The target is hemerythrin from Terasakiella.

Target sequence: MIKIEWDDYLATGIDVIDMDHKILLGLINQVFDVGVEKDDAKLTLILESLADYVDEHFKREEILMQICGYKNLEEHKEKHRKITETVQGLFKIYQTNPALVNIDGFQTFLADWLPTHILNEDHGYKDTLLANRDLIEMVKDRI

Starting minibinder sequence: QLSRKEKNKAIFVFFLQLYFYKNGGKPLSFEEFIEELKDFGFNYSEEEKEELKEFYEEMKKELEEQ

Structure prediction before any mutation:
Amino acid sequence: MIKIEWDDYLATGIDVIDMDHKILLGLINQVFDVGVEKDDAKLTLILESLADYVDEHFKREEILMQICGYKNLEEHKEKHRKITETVQGLFKIYQTNPALVNIDGFQTFLADWLPTHILNEDHGYKDTLLANRDLIEMVKDRI
Amino acid sequence: QLSRKEKNKAIFVFFLQLYFYKNGGKPLSFEEFIEELKDFGFNYSEEEKEELKEFYEEMKKELEEQ
Repeated sequence: MIKIEWDDYLATGIDVIDMDHKILLGLINQVFDVGVEKDDAKLTLILESLADYVDEHFKREEILMQICGYKNLEEHKEKHRKITETVQGLFKIYQTNPALVNIDGFQTFLADWLPTHILNEDHGYKDTLLANRDLIEMVKDRI
Repeated sequence: QLSRKEKNKAIFVFFLQLYFYKNGGKPLSFEEFIEELKDFGFNYSEEEKEELKEFYEEMKKELEEQ
């Protein structure tokens, strides 16, 4: 398992998205902390929170990309779908039989994946979204 | 902290186990599996693929014996 630190090079410049990324990073680190403690009740709550927050974060990103007219929206949504499927699939297996879940591997995957996805995919929408800050401000409280 | 080799193994084994359970005990081929991991942004050198192939064969054997 790997602990990750926020670094300013990850920033997209979109405040609501950068806050989401900081929260996701914190949840991935909590999987690390709780996995070391072997506290099944806490681990269940953290995995549930992570699964829910990943889904909500992706919906916010996709709404912003859509209203701003990001050219690669559908490709970006497909990458989100694959991650969502992986996180939800793991949580479903965990609820049925937690002994079948490789928590160390899962946390290592997310800790490597999140910064890579931000830099390789999310930074792709920066110019489009920043050019449309007025639209983003209009909707930020509703997303 | 994990070395790159340790990280690659941990992620690869996680996905191998996950897909095994999702596919009802039918593992993907190594080549199919490497392609799936590319979709998540995991691109391996040829040297890294050779190392992962050894893990794949060991884990596939262990999973099929369950």

All structures and effects on binding described here are computational predictions, not measurements.

The first design changes the binder at two positions, F15N/F42L, and is predicted to bind better than the starting sequence. In helix 1, F15 lies against the target's T86 and F109, whereas the smaller, polar N15 keeps only F109. Loop residue 42 also draws back from F109, with leucine only grazing it. Meanwhile, the binder's L18 meets target T86 and its Y21 meets target I93. A small shift of helix 1 may compensate for the lost aromatic surface, but the contacts offer no clear explanation. This design becomes the parent.

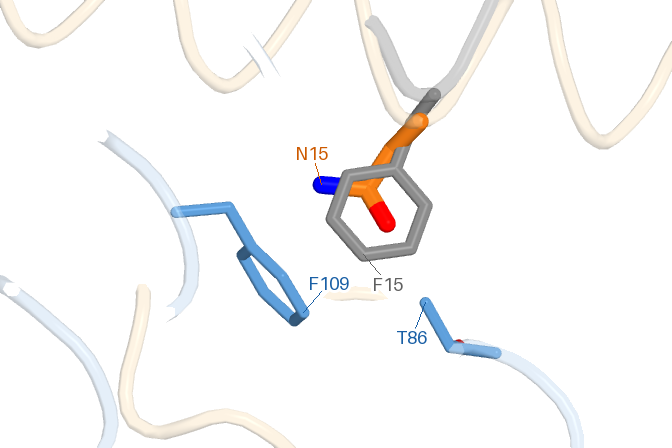
F15N beside target T86 and F109, with the old side chain in gray, the new one in orange and target residues in blue. Each close-up shows one of several predicted models, with close polar atoms joined by dashes; only those that persist from model to model count as bonds in the text.

With V13A/N15F/K49L, predicted binding is improved again. The restored F15 covers both T86 and F109 of the target, a natural setting for a nonpolar ring. The binder's L42 now settles on F109 and its Q17 on target N102, while the new contacts of L18 and Y21 disappear. Position 13 only brushes N102 before and after, and position 49, in helix 3, stays off the target. Either could act through the binder's fold, so F15 cannot take sole credit. All three changes carry forward.

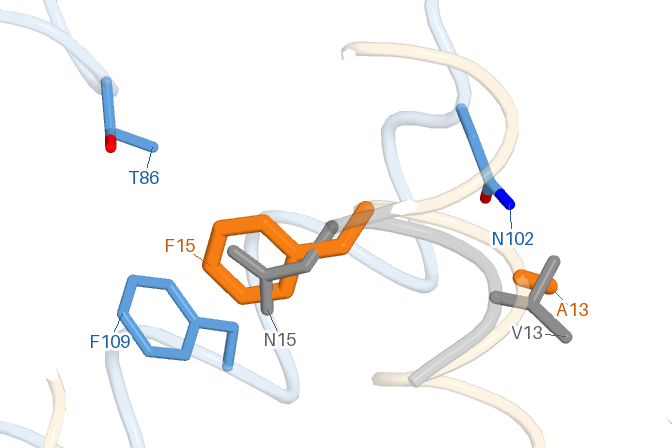
N15F and V13A, shown with target T86, N102 and F109.

L2F/F14Y is predicted to bind much worse than the parent. Binder F14, in helix 1, sits among the target's T86, L90, G105, F106 and F109. Tyrosine keeps these neighbors and hydrogen bonds to the T86 backbone, and binder F2 adds target T108 to its contact with I2. However, the binder's Q17 loses its hydrogen bond to N102 and its I11 leaves D112. The extra hydroxyl may be hard to accommodate in this largely nonpolar site without displacing the helix. The parent stays.

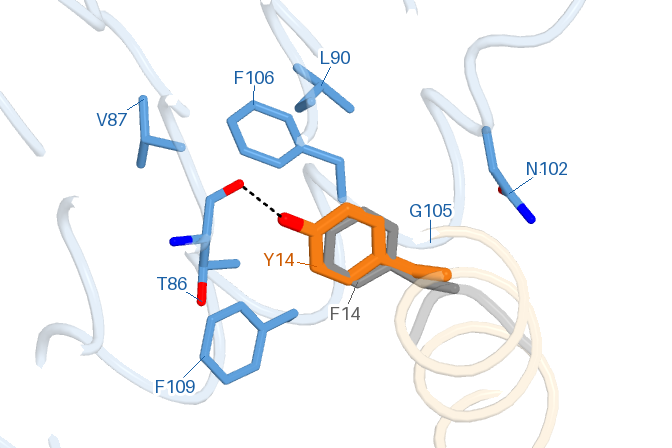
F14Y among target T86, L90, G105, F106 and F109.

Predicted affinity is lower for F14I/Y21V, so neither change is kept. Isoleucine at 14 gives up the target's T86 and picks up N102, while valine at 21, farther along helix 1, trades target L100 for I93. The binder's Q17 and L18 find new partners, but near its N-terminus L2 and K7 both come away from target I2. Replacing two rings with short, branched side chains seems to reseat the helix less favorably.

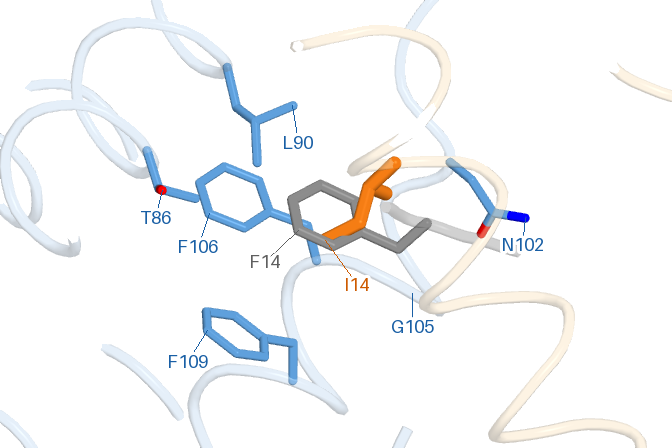
F14I with target T86, L90, N102, G105, F106 and F109.

I11L/F40M is predicted to destabilize the complex severely. In the parent, I11 of helix 1 rests on the target's T108, F109 and D112, and F40 of helix 2 on K82, I83, T86 and F109. The new design has no reliable docked arrangement, so its contacts cannot be read. Both replacements remain hydrophobic, which suggests that shape matters at one or both positions. They are discarded.

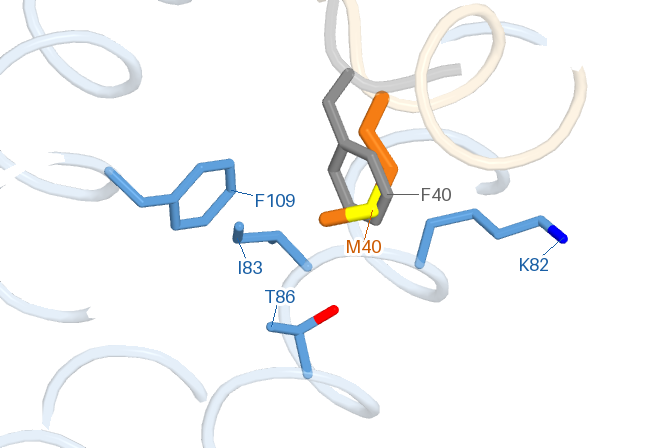
F40M, shown with target K82, I83, T86 and F109.

F33L/L42F is predicted to be helpful. Back in the loop after helix 2, F42 lies against the target's F109 and D112, where leucine reached only F109. The binder's F40 also gains target W113, and its L18 gains L90. A ring at 42 plausibly completes an aromatic cluster around F109. Position 33, in helix 2, has no lasting contact with the target as either residue, though it may influence how that helix sits. This design is the new parent.

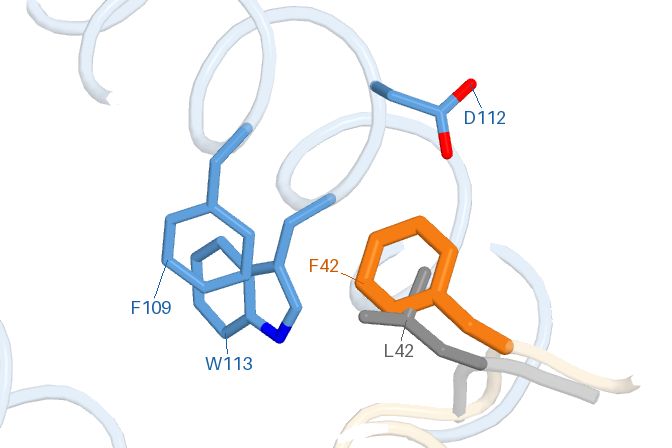
L42F next to target F109, D112 and W113.

For I11Q/F40Q, predicted binding is sharply reduced. Q11 stays on the target's T108 and F109 and hydrogen bonds to D112. Q40 hydrogen bonds to target W113 and still touches F109, but lets go of K82 and I83. Burying amides costs them their interactions with water, and the new hydrogen bonds probably do not repay both that and the lost hydrophobic packing. The parent is retained.

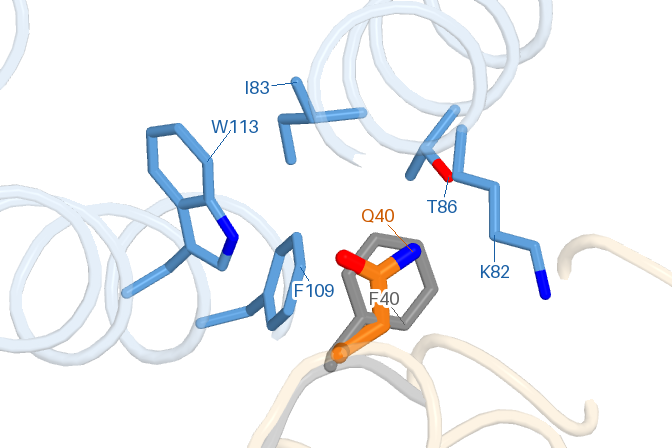
F40Q with target K82, I83, T86, F109 and W113.

Q1W/I11M also has much lower predicted affinity and is dropped. Tryptophan at the binder's N-terminus leans on target I2, which glutamine hardly reached. M11 keeps the target's T108 and F109 but loses D112. Gains elsewhere, including a salt bridge from binder E36 to target K82, do not rescue the design. Flexible methionine may be a poor substitute for compact, β-branched isoleucine here, although the tryptophan could contribute too.

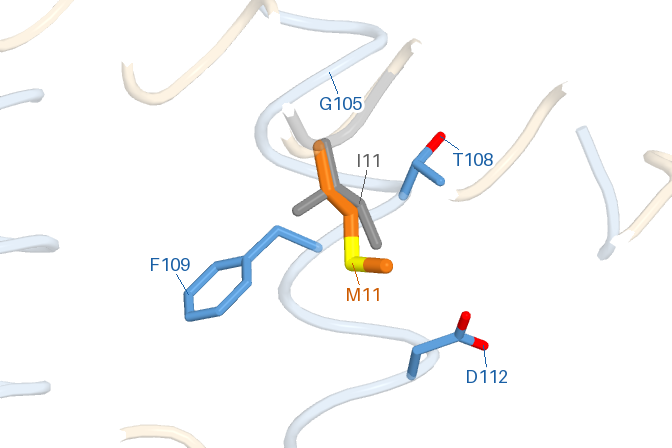
I11M beside target G105, T108, F109 and D112.

The design carrying F15Y/F40W is predicted to bind far worse, and the parent stands. Both of the original phenylalanines touch the target's F109, with F15 also on T86 and F40 on K82, I83 and W113. With the larger rings, no dependable placement of the binder emerges. Crowding around F109 is a reasonable guess, but there are no trustworthy contacts to confirm it.

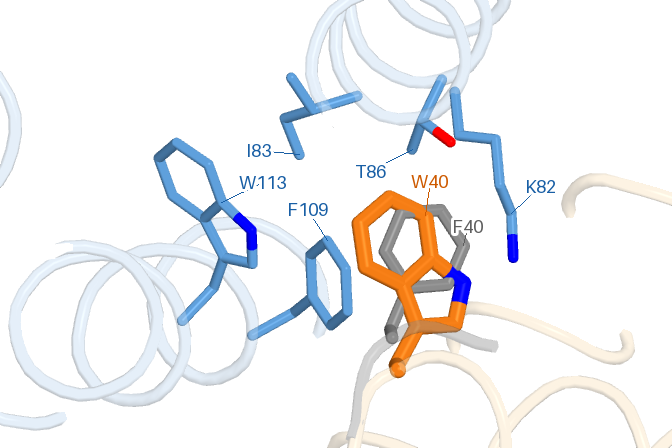
F40W, shown with target K82, I83, T86, F109 and W113.

K7Y/E36D is predicted to be very harmful. K7, early in helix 1, lies along the target's I2 and forms a salt bridge with D112. Tyrosine keeps both neighbors, adds T108 and hydrogen bonds to D112, but it cannot supply a positive charge. Since binder position 36 makes no consistent contact as either acid, the missing charge pair is the likelier cause. Neither change is adopted.

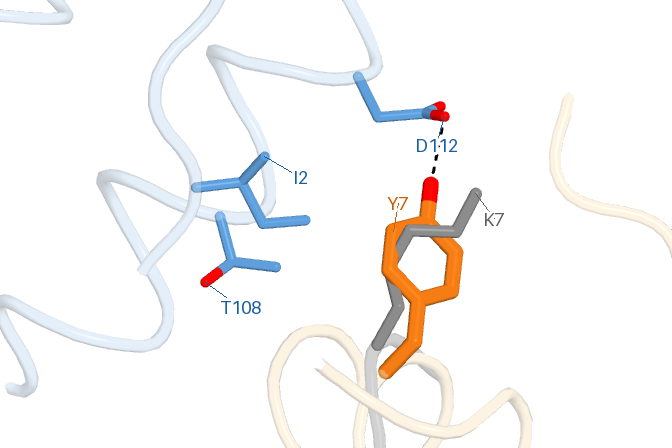
K7Y near target I2, T108 and D112.

Predicted binding is reduced with L2Y/K7E/Y21H. The binder's Y2 spreads over the target's M1, I2, D104 and T108, hydrogen bonding to D104 and to the M1 backbone. E7, however, puts a negative charge beside target D112, and the smaller H21 keeps L100 but loses I93. Repulsion in place of a salt bridge plausibly outweighs what the N-terminal loop gains. The parent remains.

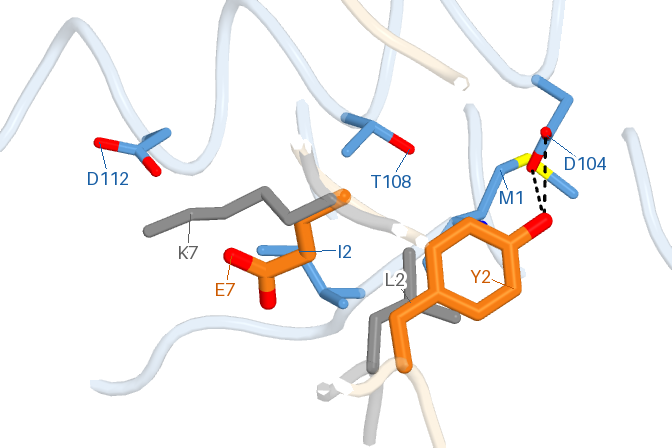
L2Y and K7E with target M1, I2, D104, T108 and D112.

I11V/F14Y is predicted to destabilize the complex greatly and is set aside. Valine, one carbon shorter than isoleucine, holds the target's T108 and F109 but no longer reaches D112. Y14 again hydrogen bonds to the backbone of target T86, this time losing its packing against that residue, and binder L18 moves from L90 to T86. Tyrosine at 14 has now accompanied a large predicted loss with two different partner changes, which strengthens the suspicion that its hydroxyl is unwelcome.

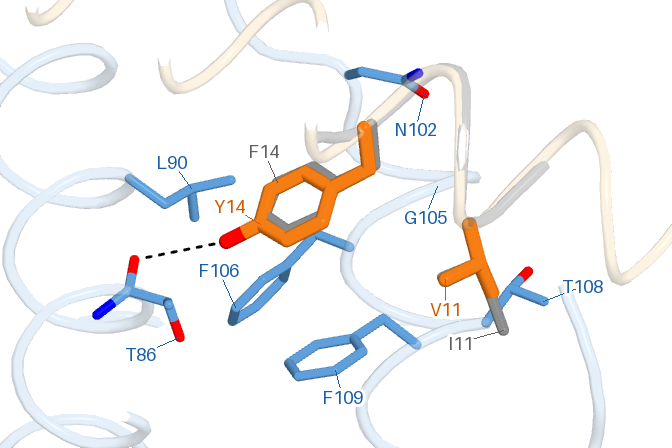
F14Y and I11V with target T86, L90, G105, F106, T108 and F109.

Q1V/K7N/Y21F is predicted to bind worse than the parent, which is kept. The binder's F21 covers target I93 and L100 just as tyrosine does, and V1 is as marginal to the interface as Q1. The clearest difference is at 7, where asparagine hydrogen bonds to target D112 but loses the salt bridge and the contact with I2. A short, neutral amide seems unable to replace lysine's reach and charge.

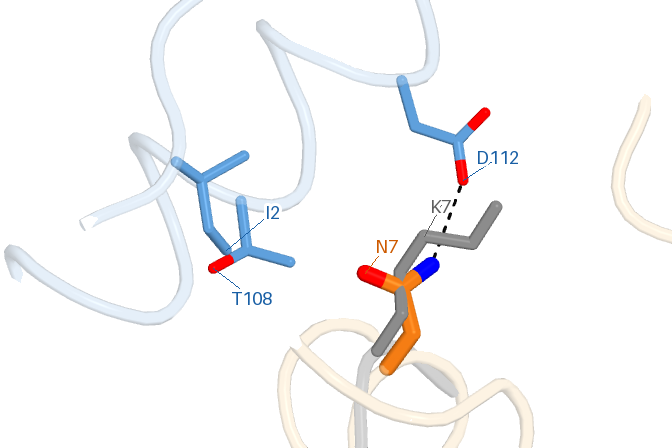
K7N beside target I2, T108 and D112.

With Q1K/L2E/K7M, predicted affinity is again lower. Methionine at 7 preserves the nonpolar contact with the target's I2 but has no hold on D112. The binder's K1 and E2 engage nothing consistently, so L2's contact with I2 is lost as well. The result fits a need for positive charge at 7, though the loss at 2 may share the blame. These changes are not carried forward.

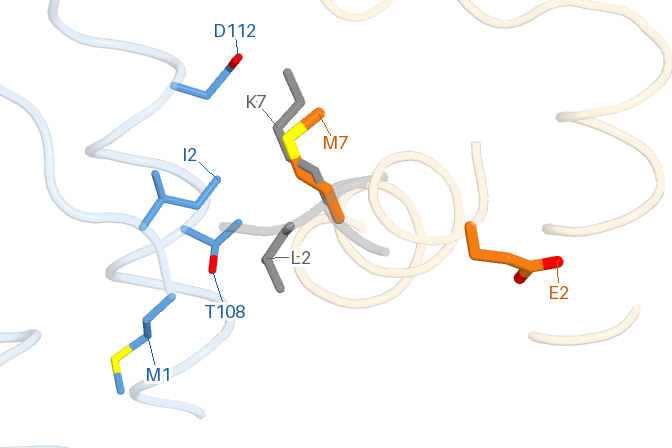
K7M and L2E with target M1, I2, T108 and D112.

Q1M/L18I is predicted to be strongly harmful, leaving the parent in place. The new methionine stays clear of the target. In helix 1, I18 keeps target L90 and adds I93, and binder E36 pairs with target K82, while the binder's F15 slips off T86. A β-branched side chain at 18 may nudge the helix, but these modest differences do not account for so large a drop.

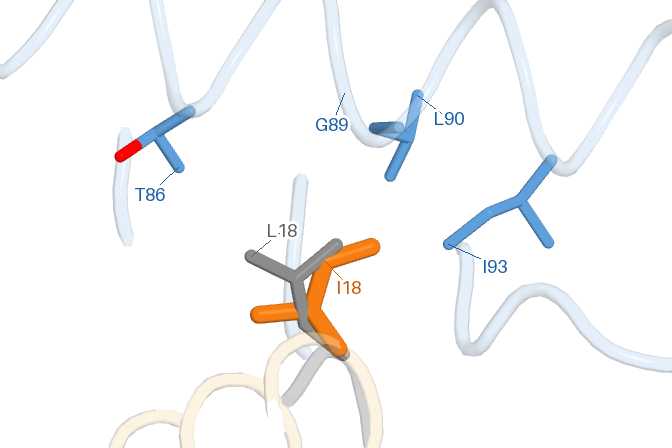
L18I with target T86, G89, L90 and I93.

Predicted binding is reduced for A13Q/F40L, and it too is rejected. Binder position 13 only skims the target's N102 as either residue. L40 retains target K82, I83 and F109 but falls short of W113. The penalty is milder than in the designs with methionine, glutamine or tryptophan here, so leucine may be a partial substitute for the ring, though each had a different partner change.

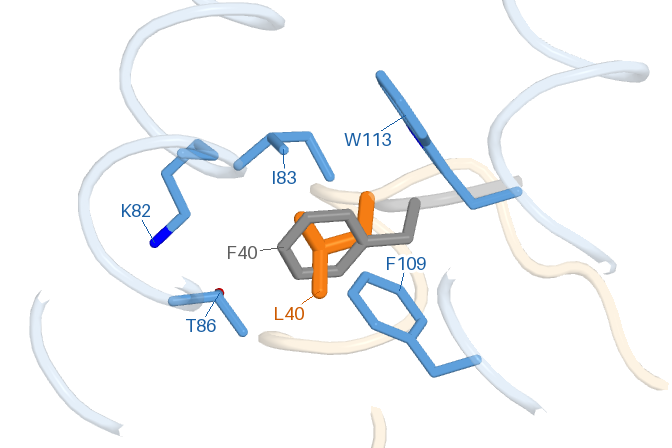
F40L among target K82, I83, T86, F109 and W113.

L2F/F14L is predicted to bind far worse and does not replace the parent. L14 keeps the target's L90, G105, F106 and F109 but loses T86, and binder F2 moves from target I2 to D104. Along helix 1, K7 leaves I2, A10 leaves T108 and Q17 loses its hydrogen bond to N102. Leucine, like isoleucine, probably fills this site less well than a flat ring, although F2 is now common to two large predicted losses.

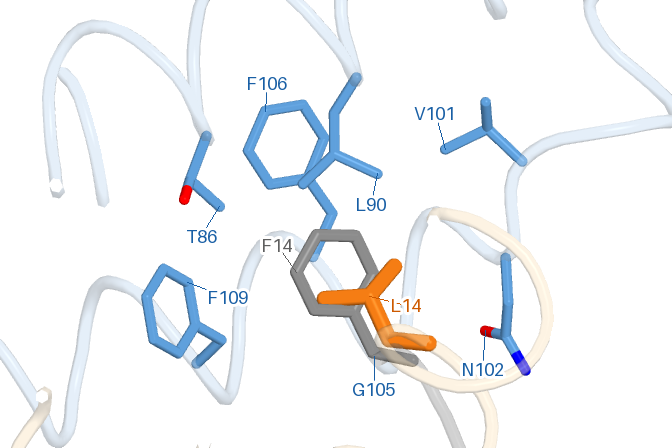
F14L with target T86, L90, N102, G105, F106 and F109.

The best design overall is the parent produced by F33L/L42F: QLSRKEKNKAIFAFFLQLYFYKNGGKPLSFEELIEELKDFGFNYSEEELEELKEFYEEMKKELEEQ

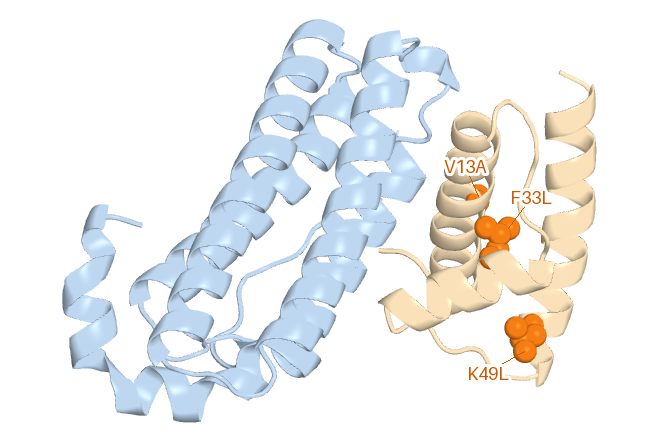
The final complex, with the target in pale blue, the binder in pale orange and side chains that differ from the start as orange spheres.

This design has a confidently modelled interface and is predicted to bind far better than the start. Because F15 and F42 were both restored, its net changes are just V13A/F33L/K49L. None of these makes a firm contact with the target, so their benefit is presumably indirect, perhaps through helix stability or internal packing. No change was tested alone, and preferences at single positions remain inferences.

The predictions favor a closely fitted hydrophobic face centered on the target's F109. On the binder, that means isoleucine at 11 against T108 and F109, phenylalanine at 14 among T86, L90, G105 and F106, and phenylalanine at 40 against K82, I83 and W113. F15 and F42 complete the cluster, though the case for them is weaker because one improved design lacked both. Around this core, the favored binder has K7 paired with target D112, D39 paired with K82 and Q17 hydrogen bonded to N102, with the last two never varied. L2 covers target I2, L18 covers L90, and an aromatic ring at 21 spans I93 and L100.

The predictions argue against removing or reversing the charge at 7, adding polar groups at 11, 14 or 40, and altering the size or branching of side chains at 11, 14, 18 or 40, even conservatively. Extra hydrogen bonds and extra contacts at the N-terminus never made up for such disturbances. They favor keeping this face intact and seeking gains in the binder positions that support it.